Scientist: The target is a Clostridium regulatory Fis family protein, possibly one domain of it: MEVLELLELLKLVNSELEKNKSLTSIAKVLGVNESTIRKKLNKLGYKRIGNQFVLSSENTSKTTGTMSRKSTS

The starting antibody Fv, numbered sequentially along each chain, is: VH: QVQLQESGPGLVAPSQSLSITCTVSGFSLTLHNVNWVRQPPGKGLEWLGMISTLNVEKYNSALKSRLSISKDNSKSQVFLKMNSLHTDDTARYYCARRTIDGIDYWGQGTTLTVSS VL: DIVLTQSPASLSASVGETVTITCRASGNINSELAWYQQKQGKSPQLLVYSASNLEDGVPSRFSGSGSGTQYSLKINSLQPEDFGSYYCQHLYNYPLTFGGGTKLEIK

Computed backbone of the complex, before any changes:
């Protein structure tokens, strides 16, 4: 799956989570297990915090250690 | 505005194959699933299958061996193929958009007649 | 696969009457049920989603109810535009099967 398609998946999943749909129900509509969605978005660098997938806060390329970085806001 | 439009051959002989194209507008195939449903004349609705935004395919269990669904996101098109046609496959074929809650937009449908 | 048994298969009623159509599932579908109306010669239209929520633009004389394996669509005070066919569909798991339909005719 191309990076662009994964970003569109992220957009879809976060939009439905914002409407209080469960990740399980979203996965069911897409014909996959919840873990499949989580694995794909984790591969893109996103992890679930609350009701959203956000860009991982860990960034080892920075010299300051545990700095976090969110996706666009 | 959301639209779906089916285009198919109209008349096909038994044992041949069906190909129907669904062209969509007003939404992206990367954001919504498309489902196929048919209705024989004077009869009820029969769910045929779907393709998801993740390219997962699901099919009607009785027809699975004869059905194939694919899509081209860049052309906004979804394709239904059915092999080994019978006269019982005579029906109106719909493509339709799926949301988490249900099928909210339907095409007008296209009629397939299977006859010698 | 989950089978939906819809009853009655056909129904005659007069304008102003109240009718109820039932949909029974062969297993629990957790209220993931939709109702559709199909007028003669037209595509189906969504009426009710999640068993009891009216789609936008649907008159309040329509109501859906039920849970588990038993569901109903009720139409209060039938209007002439309500005649046609009605279908339930579950969305609990694949395949997303439909009920057999109910044809509602004017008496």
């Amino acid at each position: 799956m191309e990076v662009l398609e994964l970003l569109e998946l992220l957009k879809l999943v976060n939009s439905e989570l914002e409407k209080n749909k469960s990740l399980t129900s979203i996965a069911k509509v897409l014909g996959v297990n919840e873990s499949t969605i989580r694995k794909k978005l984790n591969k893109l660098g996103y992890k679930r915090i609350g009701n959203q997938f956000v860009l991982s806060s860990e960034n080892t390329s920075k010299t300051t250690g545990t700095m976090s970085r969110k996706s666009t806001s | 505005q959301v639209q779906l439009q089916e285009s198919g051959p109209g008349l096909v002989a038994p044992s041949q194959s069906l190909s129907i194209t669904c062209t969509v507008s007003g939404f992206s195939l990367t954001l919504h699933n498309v489902n196929w449903v048919r209705q024989p004349p004077g009869k009820g609705l029969e769910w045929l299958g779907m393709i998801s935004t993740l390219n997962v395919e699901k099919y009607n269990s009785a027809l699975k061996s004869r059905l194939s669904i694919s899509k081209d996101n860049s052309k906004s098109q979804v394709f239904l193929k059915m092999n080994s046609l019978h006269t019982d496959d005579t029906a109106r074929y719909y493509c339709a958009r799926r949301t988490i809650d249900g099928i909210d937009y339907w095409g007008q449908g296209t009629t397939l007649t299977v006859s010698s | 696969d989950i089978v939906l048994t819809q009853s009655p298969a056909s129904l005659s009623a007069s304008v102003g009457e109240t009718v109820t159509i039932t949909c029974r599932a062969s297993g629990n579908i957790n209220s993931e049920l939709a109702w559709y109306q199909q007028k003669q010669g037209k595509s189906p239209q969504l009426l009710v989603y999640s068993a009891s929520n009216l789609e936008d633009g649907v008159p309040s004389r329509f109501s859906g109810s039920g849970s588990g394996t038993q569901y109903s669509l009720k139409i209060n005070s039938l209007q002439p535009e309500d005649f046609g066919s009605y279908y339930c569909q579950h969305l609990y798991n694949y395949p997303l099967t439909f009920g057999g339909g109910t044809k509602l005719e004017i008496k």

Colleague: All structures and binding changes here are computed predictions rather than measurements.

Scientist: The first round mutates heavy-chain H:Thr99 in CDR-H3, which has no steady target contact. Does H:T99D hurt binding?

Colleague: Yes, it is predicted to hurt. The variant has no reliable pose, so contacts can't explain why.

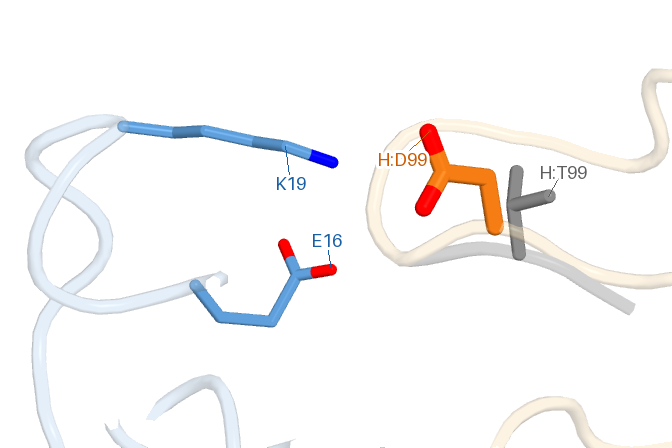
H:T99D is shown with the old side chain gray, the new one orange, and target Glu16 and Lys19 blue. Throughout, dashed lines are the polar contacts of just the one model drawn; some don't hold up in repeat predictions, and the text doesn't count them.

Scientist: H:Asp101, in the same loop, forms a salt bridge with target Lys21. What's the outcome of H:D101Q?

Colleague: A predicted reduction in binding. Glutamine makes no lasting contact, probably because a neutral amide can't replace the charge pairing.

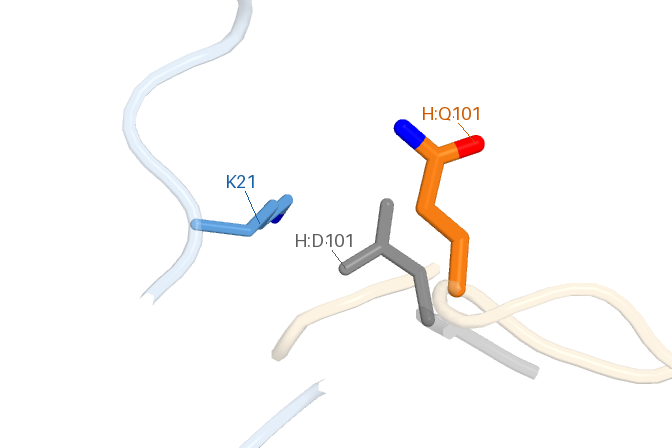
H:D101Q is shown with target Lys21.

Scientist: H:Leu54 in CDR-H2 nestles against target Leu9, Leu30 and Val32. Is H:L54D positive, negative or null for affinity?

Colleague: Negative, by prediction, and the pose becomes uncertain. Burying a carboxylate among hydrophobic side chains is likely costly.

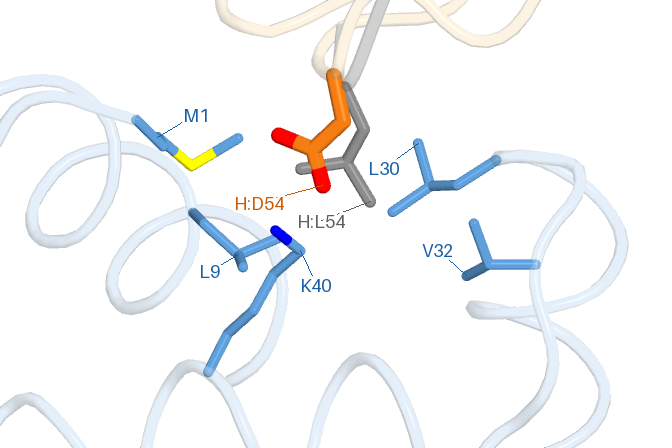
H:L54D is laid onto the earlier design's pose, with target Met1, Leu9, Leu30, Val32 and Lys40.

Scientist: H:Arg98 in CDR-H3 rests against target Val29. Does H:R98Q hurt binding?

Colleague: No, it is predicted to help, and this becomes the baseline. Glutamine only grazes Val29, so added contact isn't the explanation. Removing a positive charge may suit a site containing target Lys21 and Lys28.

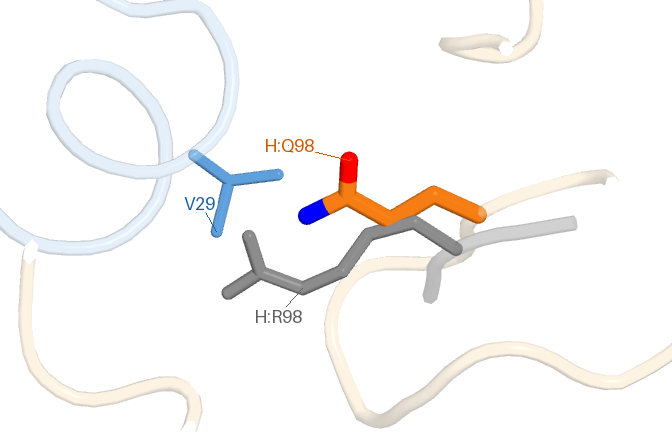
H:R98Q is shown with target Val29.

Scientist: In the light chain, L:Tyr92 of CDR-L3 hydrogen-bonds through its backbone to target Lys28. What comes of L:Y92R?

Colleague: No meaningful shift in predicted binding, so tyrosine stays. The backbone bond persists, and arginine's like charge near Lys28 apparently costs little.

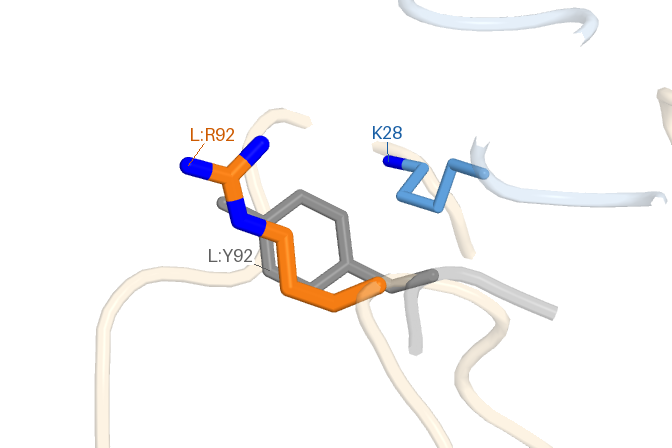
L:Y92R is shown with target Lys28.

Scientist: How would you rate L:Y92V, at that same backbone contact?

Colleague: Null for predicted affinity, leaving the baseline unchanged. Valine keeps the bond to target Lys28, which presumably needs no aromatic ring.

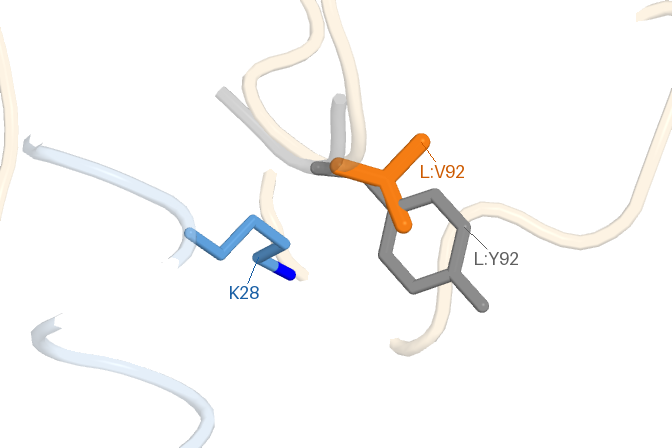
L:Y92V is shown with target Lys28.

Scientist: H:Met50 in CDR-H2 brushes target Val29 and Leu30. Does H:M50T hurt?

Colleague: Yes, modelled binding weakens. Threonine has no consistent contact with the target, perhaps because it is too short to reach.

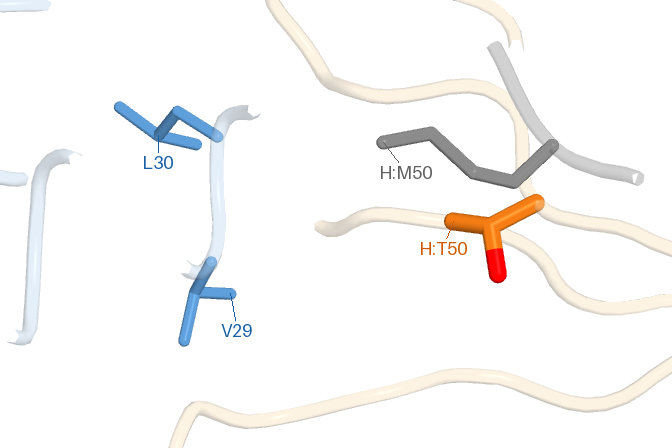
H:M50T is shown with target Val29 and Leu30.

Scientist: H:Thr53, also in CDR-H2, lies against target Leu30. What's the outcome of H:T53V?

Colleague: A predicted improvement, carried into the baseline. Valine meets the same leucine. Replacing a hydroxyl with a methyl preserves the branched shape and probably suits that nonpolar neighbour better.

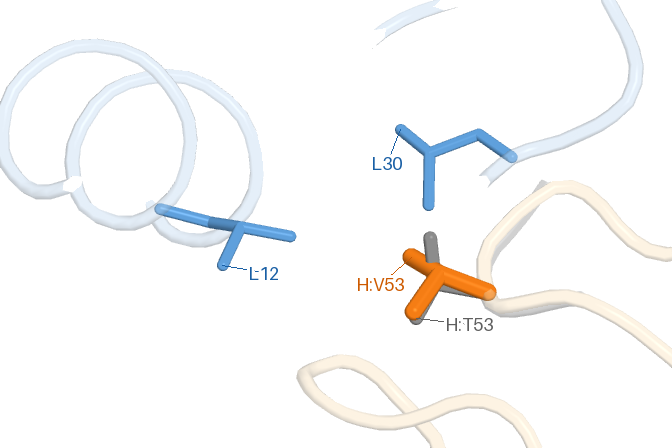
H:T53V is shown with target Leu12 and Leu30.

Scientist: H:Leu31 in CDR-H1 leans on Glu8, in a target helix. Rate H:L31R for affinity.

Colleague: Positive, by prediction, and it joins the baseline. Arginine forms a salt bridge with Glu8 and lies along target Glu8, Lys11 and Leu12. Its charged tip and long stem likely both contribute.

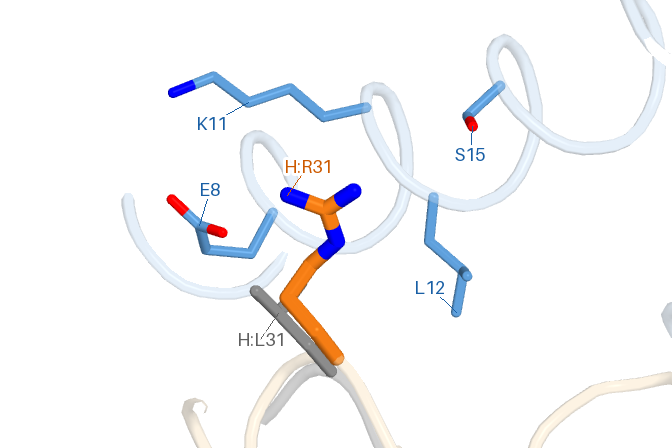
H:L31R is shown with target Glu8, Lys11, Leu12 and Ser15.

Scientist: Does replacing that salt-bridging arginine through H:R31I hurt?

Colleague: Yes, predicted binding falls, so arginine stays. Isoleucine only skims target Glu8 and Leu12. H:Thr30 gains a hydrogen bond to Glu8, apparently too little to offset the lost charge pair and packing.

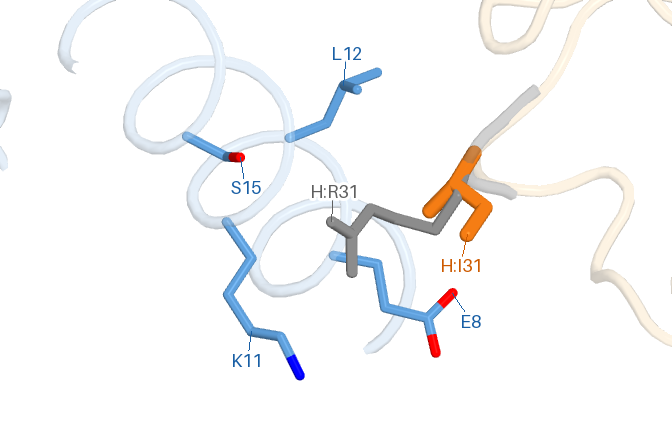
H:R31I is shown with target Glu8, Lys11, Leu12 and Ser15.

Scientist: In this baseline, H:Met50 has just a glancing contact with target Val29. What does H:M50F do to binding?

Colleague: A reduction is predicted. Phenylalanine touches Val29 just as lightly, while L:Tyr94 gains a hydrogen bond to target Lys28's backbone and H:Arg31 loses its packing against target Lys11. The rigid ring may shift the fit without adding useful contact itself.

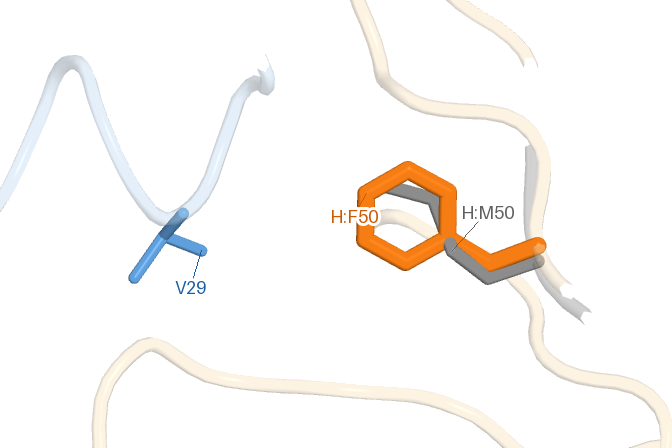
H:M50F is shown with target Val29.

Scientist: L:Tyr94 in CDR-L3 sits against target Val29 and hydrogen-bonds to its backbone. Is L:Y94N positive, negative or null?

Colleague: Negative for computed affinity. Asparagine loses both contacts, probably for lack of reach. H:Arg31 also ends up near the like charge of target Lys11.

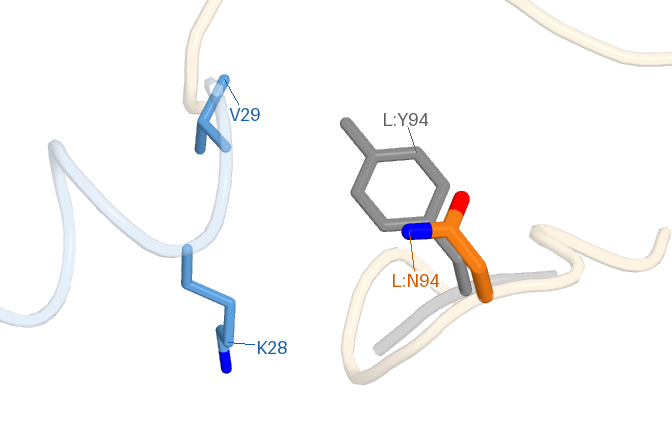
L:Y94N is shown with target Lys28 and Val29.

Scientist: H:Leu54 now contacts target Leu9, Leu30, Val32 and Lys40. Does H:L54V hurt?

Colleague: No, predicted binding is essentially unchanged, and leucine stays. Valine trades target Val32 for Met1, while H:Lys58 picks up target Gly31. This patch seems to accept a smaller hydrophobic residue, though it disfavors aspartate.

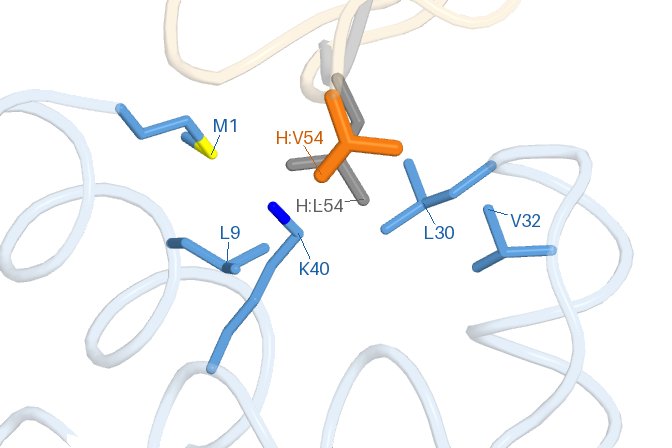
H:L54V is shown with target Met1, Leu9, Leu30, Val32 and Lys40.

Scientist: Back at L:Tyr92, with its backbone bond to target Lys28, what's the outcome of L:Y92F?

Colleague: No real shift in modelled binding, so the baseline holds. The bond survives, suggesting that the tyrosine hydroxyl is dispensable.

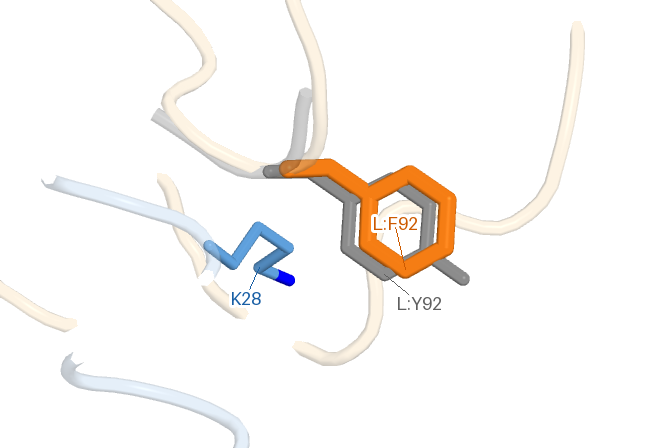
L:Y92F is shown with target Lys28.

Scientist: And how do you rate L:Y92S, which puts a small polar residue at that contact?

Colleague: Null, by prediction, and tyrosine is retained. Serine bonds to target Lys28 in the same way, consistent with a position that works through its main chain.

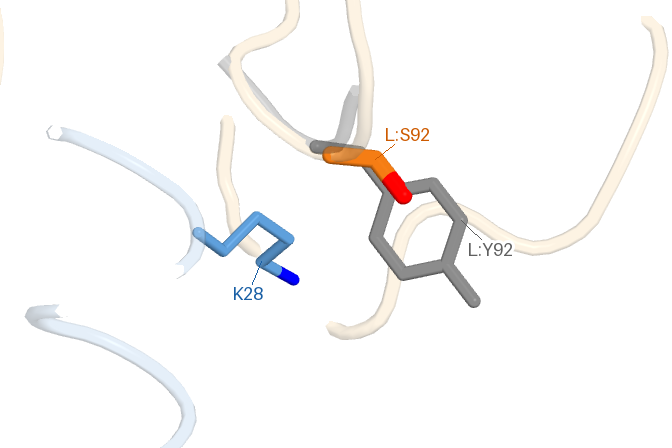
L:Y92S is shown with target Lys28.

Scientist: H:Ser52 in CDR-H2 fits against target Leu30 and hydrogen-bonds to its backbone. Does H:S52N hurt?

Colleague: Yes, predicted binding drops sharply. No dependable pose emerges, so I can only suggest that asparagine is too large for serine's close approach.

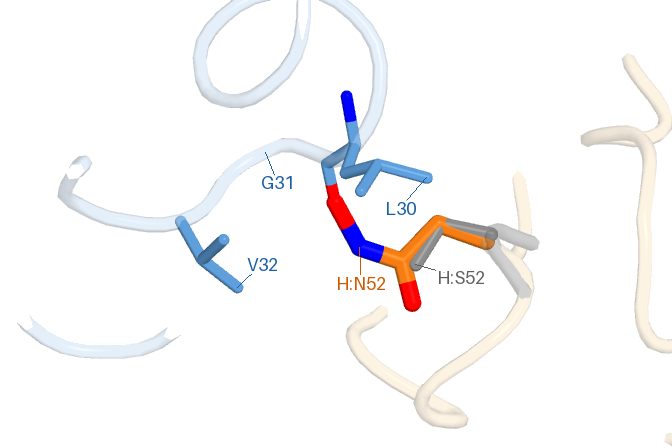
H:S52N is shown with target Leu30, Gly31 and Val32.

Scientist: H:Asn33 in CDR-H1 hydrogen-bonds to the backbone of target Val29. What's the outcome of H:N33S?

Colleague: A large reduction in predicted binding. Serine keeps the bond, but L:Tyr94 switches its own from target Val29's backbone to Lys28's, and H:Leu54 loses target Lys40. H:Lys58 and H:Ile100 gain contacts with target Gly31 and Ser25, respectively. The shorter side chain may pull the interface out of position, though these changes don't clearly explain so large a loss.

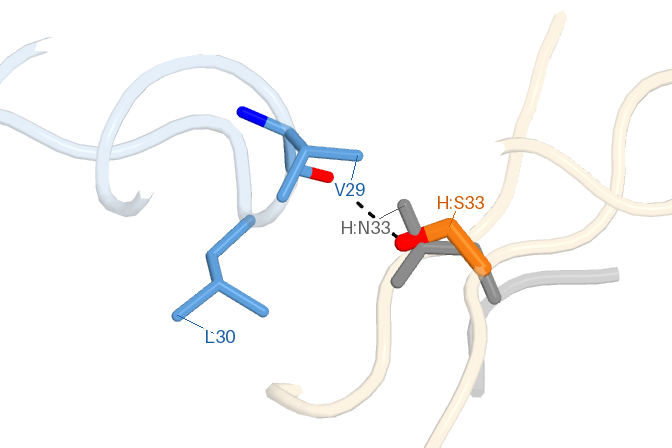
H:N33S is shown with target Val29 and Leu30.

Scientist: Which design comes out best overall?

Colleague: The one carrying H:R98Q, H:T53V and H:L31R, which has a confidently modelled interface and is predicted to bind far better than the start: VH: QVQLQESGPGLVAPSQSLSITCTVSGFSLTRHNVNWVRQPPGKGLEWLGMISVLNVEKYNSALKSRLSISKDNSKSQVFLKMNSLHTDDTARYYCARQTIDGIDYWGQGTTLTVSS VL: DIVLTQSPASLSASVGETVTITCRASGNINSELAWYQQKQGKSPQLLVYSASNLEDGVPSRFSGSGSGTQYSLKINSLQPEDFGSYYCQHLYNYPLTFGGGTKLEIK

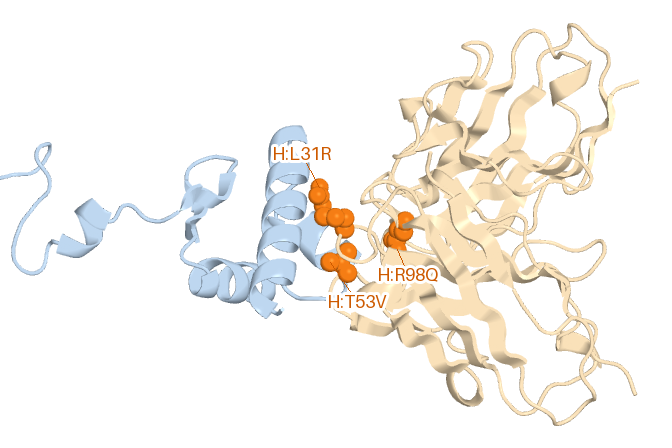
The final complex shows the target pale blue and the binder pale orange, with side chains that differ from the start as orange spheres.

Scientist: So what does this target want from a binder?

Colleague: The predictions favor a close fit to the target backbone at Val29 and Leu30, where a helix gives way to a loop. H:Asn33, H:Ser52 and L:Tyr94 supply those hydrogen bonds. Beside them, nonpolar side chains are preferred against target Leu30: valine at H:53, and leucine or valine at H:54.

They also favor opposite charges, with H:Arg31 at target Glu8 and H:Asp101 at target Lys21. L:Glu32 pairs with target Lys28, and H:Ile100 lies against target Glu16, Lys21, Ile26 and Val29, though no round tests either position. Glutamine is preferred over arginine at H:98, while L:92 tolerates every side chain tried.

For predicted affinity, the mutations most worth avoiding are H:S52N and H:N33S. The predictions also argue against aspartate in the hydrophobic patch, losing either tested salt bridge, shortening L:Tyr94, and swapping the flexible H:Met50 for threonine or phenylalanine.